Q: The target is a gamma-glutamylcyclotransferase family protein from Diptera: MLRMSARVFVYGTLKSGEPNHHWLTKKENGHARFLGRGTTAVKFPLVVGTRYNIPFLLARPGDGNNIHGEIYEVDEAMFSKLDQLEDYPNYYDREEQTIRTETDGTMQCWLYLIRNFPEKMLSKPQLSSYHNTPDQPYSENYADSRPEDLVEDD

The starting design is an 81-residue minibinder: MLRLTPAAQERMRDLVARGVLERVAGDLYFIHEGRDRRGERASLFYDARTDTVSVDAPGASAEERKTLIRNMLWFFLNENQ

Structure prediction before any mutation:
């Protein structure tokens, strides 16, 4: 039997039908098992930001909305791959949060969020559910411009 | 305080020329403010004389300041073209 390492709540481009979902389904990344839909018990601002139209969950608990998303049980390889993809802990941070499930009460799940962000991000429209749309099309071109590429090393 | 790469210098100089940044004094410009990991205010500045970026975050360590500069600058540049 496959050993699963963690539960992860995804609310952005990793959701079913969203642009990056394929990372959860690629067997070379590890295993992910869909457990169901859920909603964060704590409110957070979820905004679409930058010219790349990236969904960001902002670390301002209590503000914004209860966030809709999907729960996956992942093995150690997949969890490590998600950390790499999110550049944890340098870019995204992660923490456990209570997720209200549709059927079975609550679960503790890991989610990724941004702690260091410009205050003006809070003025963007705050969502309860993210979907990629033609009006704000998600772009993966941000991969060619990393924070460490903006400044010289000491 | 960190020196910008040549590509980032060009982008910042263009934004200064276009009036996107608020001048504080001389060649010093305010970029924006945000929060550190503890929720305390952090303010980002650009010095056009030296092409450096610094952050005013009184409780942050040297390594925390570097992370703040990188992440907040990335957001700023990708919110402005």

How does it sit?

A: Its second helix sets W74 and F75 against a largely hydrophobic target surface, including F56, Y91, F117 and P147. Its N-terminal loop follows target L150 to E152, and its second strand runs beside target N116 to E119. All structures and effects here are computed, not measured, with each effect coming from a comparison of predicted interfaces.

Q: What do binder mutations N78->F and E79->Y do?

A: They are predicted to be very harmful. N78 originally hydrogen-bonds to target R51 and Y52, while E79 forms a salt bridge with target K124. Losing these polar links may matter, but the mutant cannot be placed reliably.

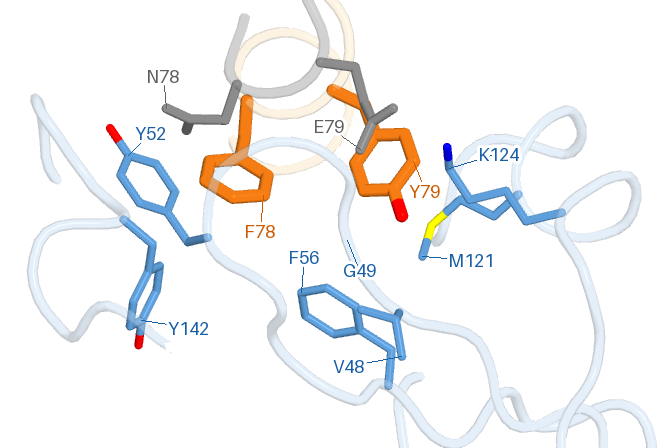
E79->Y and N78->F near target Y52, F56 and K124, with old side chains gray, new ones orange and target residues blue. Here and below, any dashes link polar atoms that lie close in one sampled model; only those that persist from model to model count as bonds in the text.

Q: And H32->I with R35->L?

A: This mutant scores far below the start. On the second strand, H32 touches target P118 and R35 pairs with target E119. Leucine cannot keep that salt bridge, though an uncertain binding position leaves the cause open.

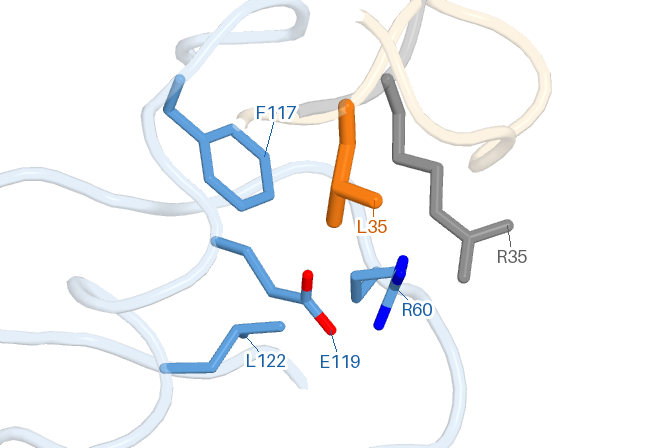
R35->L beside target R60, F117 and E119.

Q: What about R3->K and D36->A?

A: Binding is predicted to weaken sharply. K3 keeps arginine's backbone hydrogen bond to target E152, and position 36 is peripheral either way. Binder W74 loses target T50 and Y52, but the mutated residues' own contacts explain little.

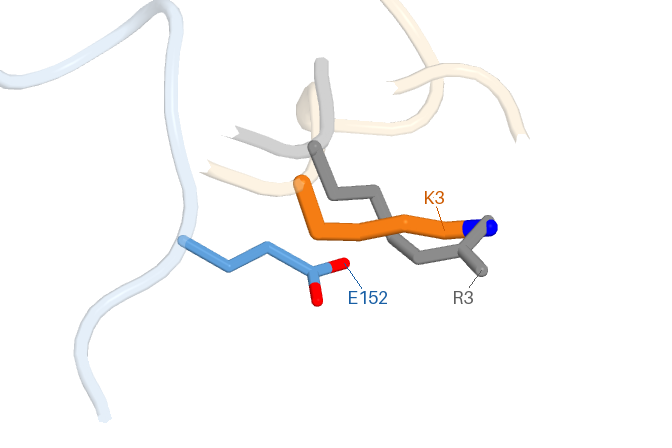
R3->K next to target E152.

Q: How do G34->N and F75->W fare?

A: They are predicted to destabilize the complex greatly. Both new residues hydrogen-bond to target N116, but W75 loses phenylalanine's contacts with target T50 and I114, and binder E33 loses its backbone bond to target E119. The added bulk may shift the fit.

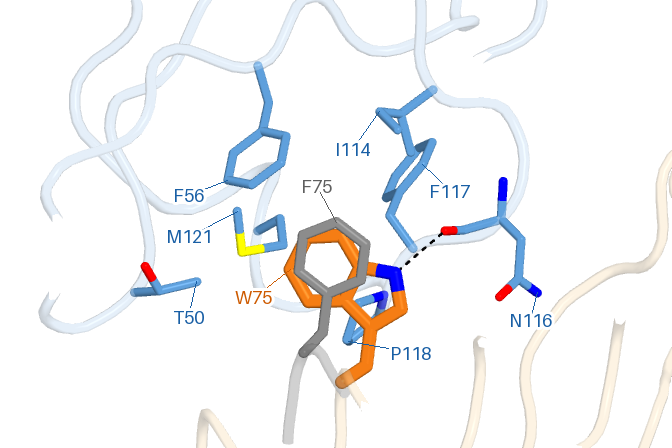
F75->W among target F56, I114, F117 and M121.

Q: Take W74->F with E79->D.

A: Much worse binding is predicted, with no dependable placement. Phenylalanine offers less surface than W74, which spans target Y52, Y91 and P147, and lacks the ring NH to bond with target S145's backbone. Aspartate may also fall short of target K124.

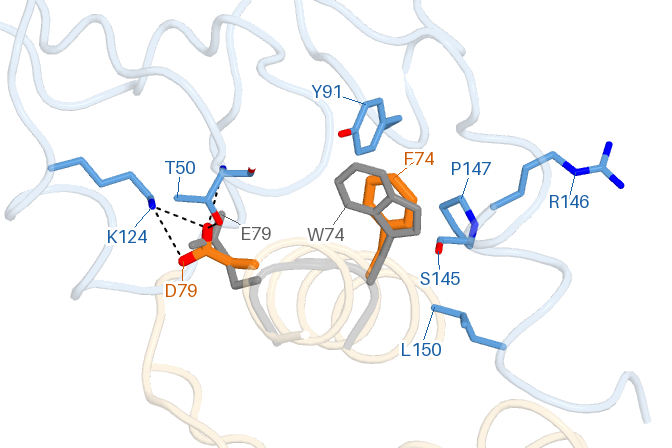
W74->F and E79->D near target Y91, K124 and P147.

Q: And E79->D with L77->K?

A: This pair also scores far below the start. L77 rests against target L150, a hydrophobic neighbor that probably suits lysine poorly. The mutant's position is unresolved, and either mutation could be responsible.

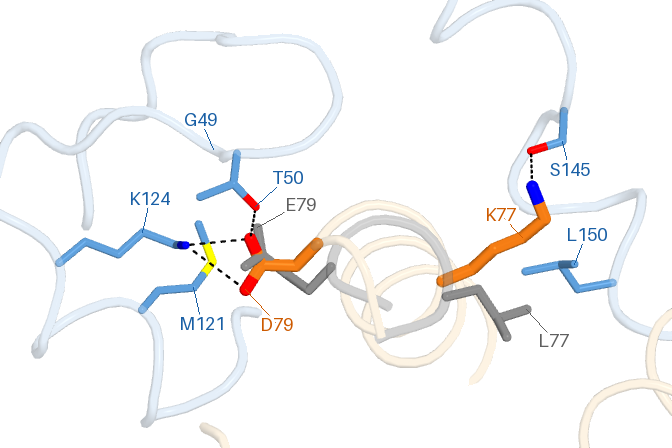
E79->D and L77->K near target K124 and L150.

Q: What happens with E33->D and I69->V?

A: The mutant is predicted to bind worse. D33 retains the backbone bond to target E119, and position 69 only grazes target V151 before and after. These contacts leave the decline unexplained.

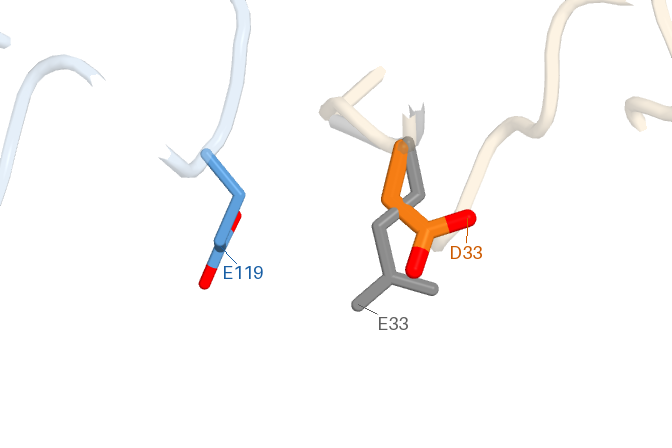
E33->D beside target E119.

Q: What about H32->A and M72->L?

A: They are predicted to strengthen binding greatly, and this mutant becomes the running best. A32 still touches target P118. On the second helix, L72 meets target F117 and P118, where methionine has no steady contact. Branched leucine plausibly fits this nonpolar patch better, perhaps with room freed by alanine, but their contributions cannot be separated.

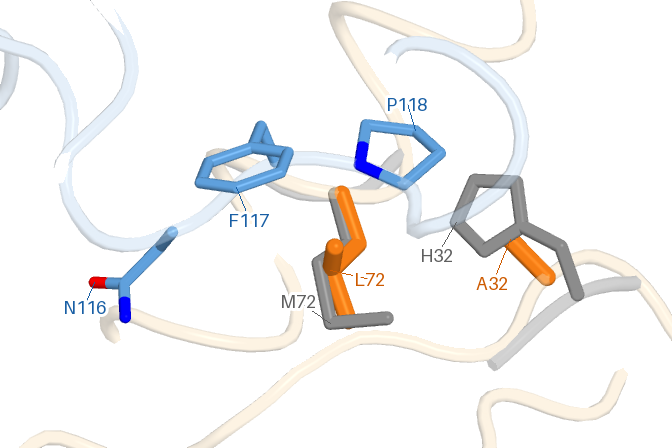
M72->L and H32->A by target N116, F117 and P118.

Q: On that background, what do T67->K and R70->Y do?

A: They score below the running best. K67 reaches the backbone of target P89, and Y70 keeps arginine's contacts with target P147 and V151. However, binder N71 loses its bond to target N90 and binder A32 leaves target P118, which may outweigh the gain.

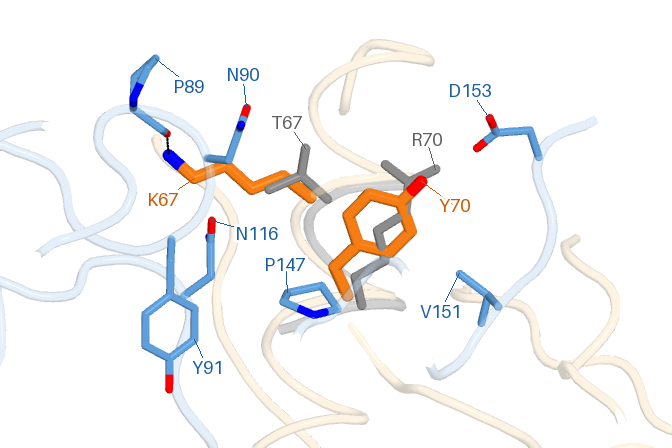
R70->Y and T67->K near target P89, P147 and V151.

Q: And T5->V with L15->N?

A: The pair is predicted to be helpful and joins the running best. In the N-terminal loop, V5 gives up threonine's side-chain hydrogen bonding but keeps the backbone bond to target L150 and lies against target D149 through E152. A nonpolar group may suit target L150 and V151. Position 15, on the first helix, makes no steady contact either way, though an indirect effect is possible.

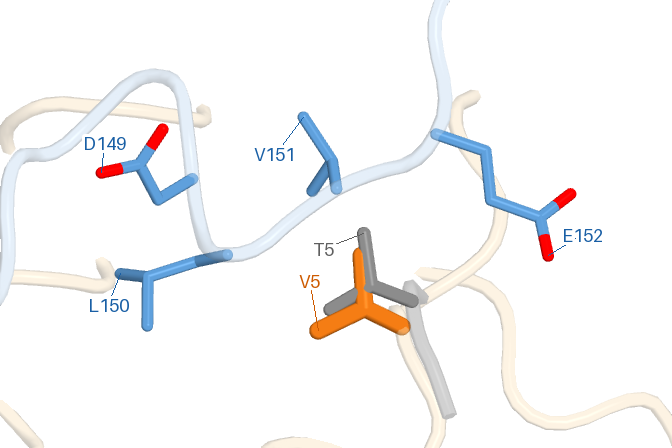
T5->V along target D149 to E152.

Q: How about G34->R and D36->H?

A: The mutant scores far below the running best. R34 adds a hydrogen bond to target N116, while H36 loses aspartate's faint contact there, and binder A8 leaves target L150. As with G34->N, a side chain replacing glycine may displace the binder, though neither mutation is tested alone.

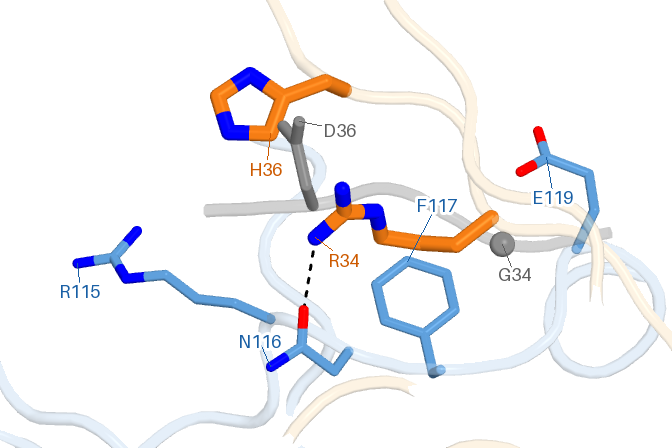
G34->R and D36->H near target N116, F117 and E119.

Q: What do L2->I and F75->L do?

A: They are predicted to be harmless, scoring about level, and are not carried forward. I2 still touches target V151. L75 loses target Y91 and I114 but keeps F56, F117, P118 and M121, suggesting that this site accepts a smaller hydrophobic residue.

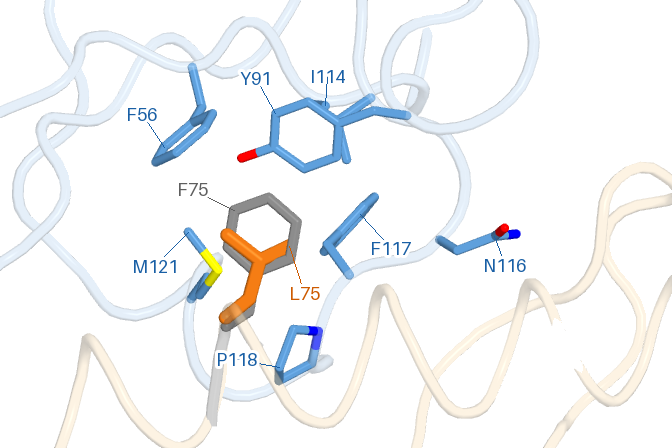
F75->L among target F56, Y91, F117 and M121.

Q: And L4->V with N78->E?

A: A large loss of binding is predicted. Position 4 stays marginal. E78 gains a salt bridge with target R51 but loses asparagine's backbone bond to it and the contact with target Y52. Charge pairing apparently does not compensate, and binder R3 also loses its salt bridge to target E152.

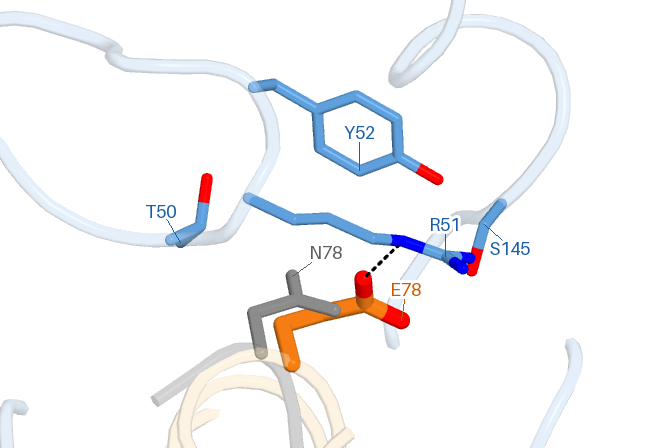
N78->E near target T50, R51 and Y52.

Q: What about N71->S and L73->Y?

A: They are predicted to destabilize the complex considerably. N71 bridges target N90 and N116, whereas the shorter serine bonds only to N116. Y73 still meets target L150, but binder A8 loses it, possibly crowded out by the ring.

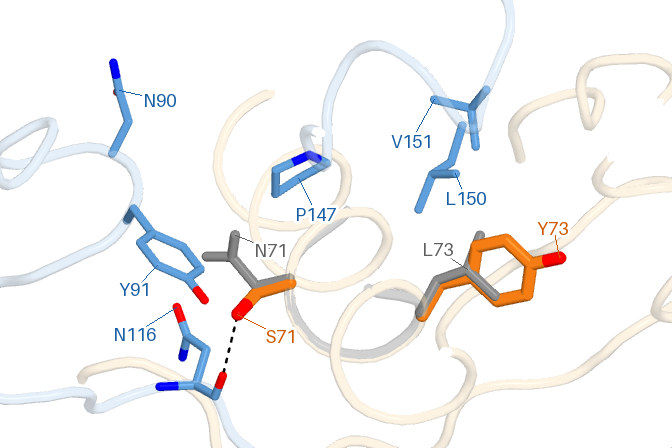
N71->S and L73->Y near target N90, N116 and L150.

Q: How do E33->S and N71->D compare?

A: They score below the running best. S33 keeps the backbone bond to target E119 but otherwise loses touch with it. D71 holds target N116 and loses N90, probably because aspartate cannot donate a hydrogen bond to a backbone carbonyl.

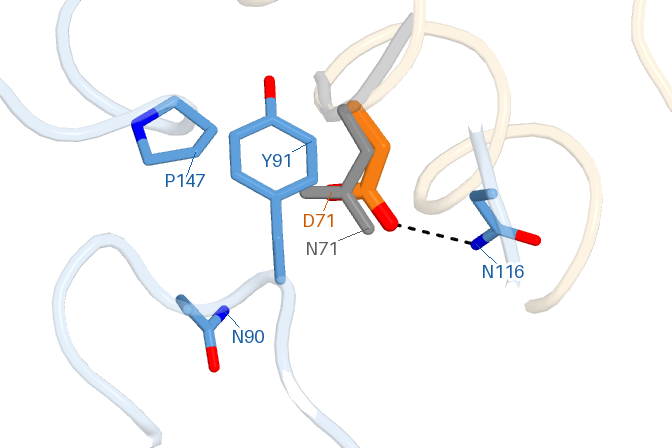
N71->D near target N90 and N116.

Q: Take R35->Y with E79->Q.

A: These are predicted to weaken binding. Y35 spreads across target R60, F117, E119 and L122, but gives up the E119 salt bridge. Q79 loses the salt bridge to target K124 and the hydrogen bonds to target T50. The extra surface seems insufficient to replace these links.

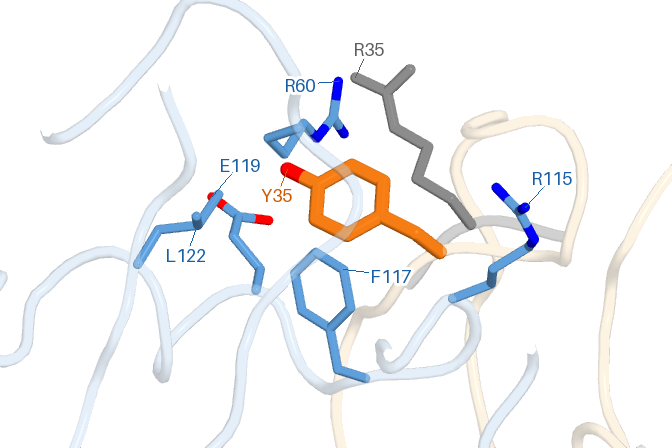
R35->Y among target R60, F117, E119 and L122.

Q: And W74->Y with N78->F?

A: The mutant is predicted to bind much worse. Y74 keeps target R146, P147 and L150 but loses Y52, F56, Y91 and the S145 bond. F78 reaches target I54 and F56 while giving up the backbone bond to target R51. The new rings apparently cannot replace the original arrangement.

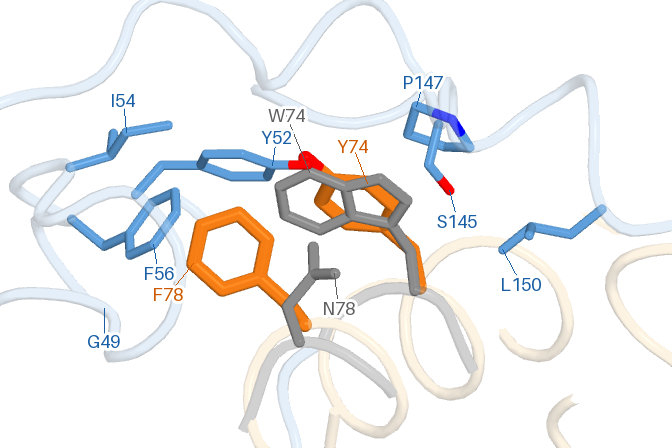
W74->Y and N78->F near target Y52, F56 and P147.

Q: What about E33->S with T67->S?

A: The pair is predicted to be harmful. S67 gains a hydrogen bond to target N116, which threonine only brushes, while S33 again keeps just its backbone bond to target E119. Binder A8 and A32 lose target L150 and P118, respectively, hinting at a shifted fit.

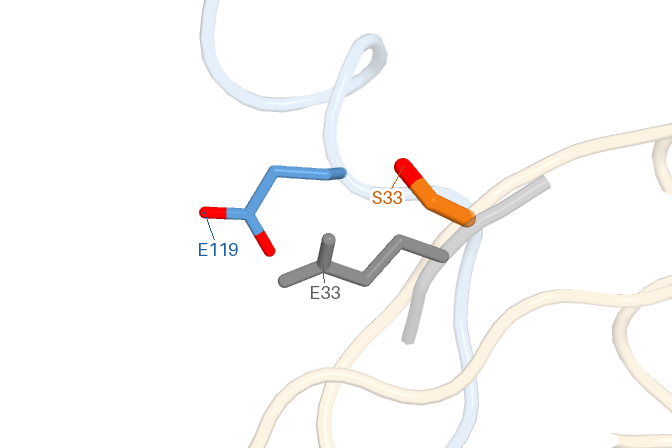
E33->S beside target E119.

Q: Which design is best overall?

A: The one carrying T5->V, L15->N, H32->A and M72->L, which scores far above the start and has a confidently predicted interface: MLRLVPAAQERMRDNVARGVLERVAGDLYFIAEGRDRRGERASLFYDARTDTVSVDAPGASAEERKTLIRNLLWFFLNENQ

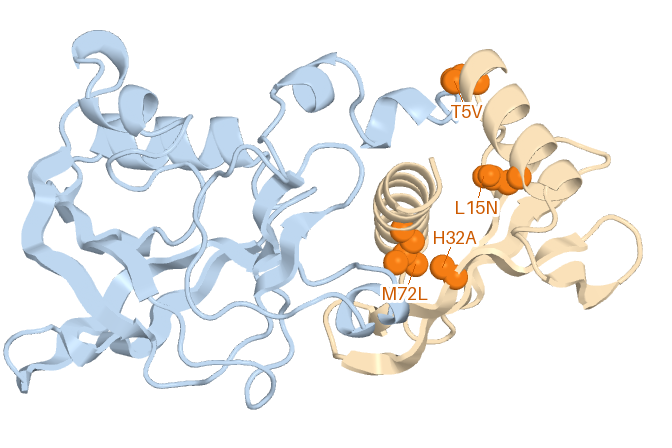
The final complex, with the target pale blue, the binder pale orange and side chains that differ from the start as orange spheres.

Q: What does this target want from a binder?

A: The predictions favor a hydrophobic core on the second helix: tryptophan at 74, phenylalanine or leucine at 75, and leucine at 72 against target F117 and P118, accompanied by alanine at 32. Binder V5, A8, L73 and L77 supply nonpolar cover for target L150.

Around that core, they favor specific polar partners: binder N71 for target N90 and N116, N78 for target R51, E79 for target T50 and K124, and E33 and R35 for target E119.

They argue against smaller rings at 74, tryptophan at 75, replacing glycine at 34, and trading away those polar links merely for more contact. Because every mutant carries paired mutations, each single-position preference remains an inference.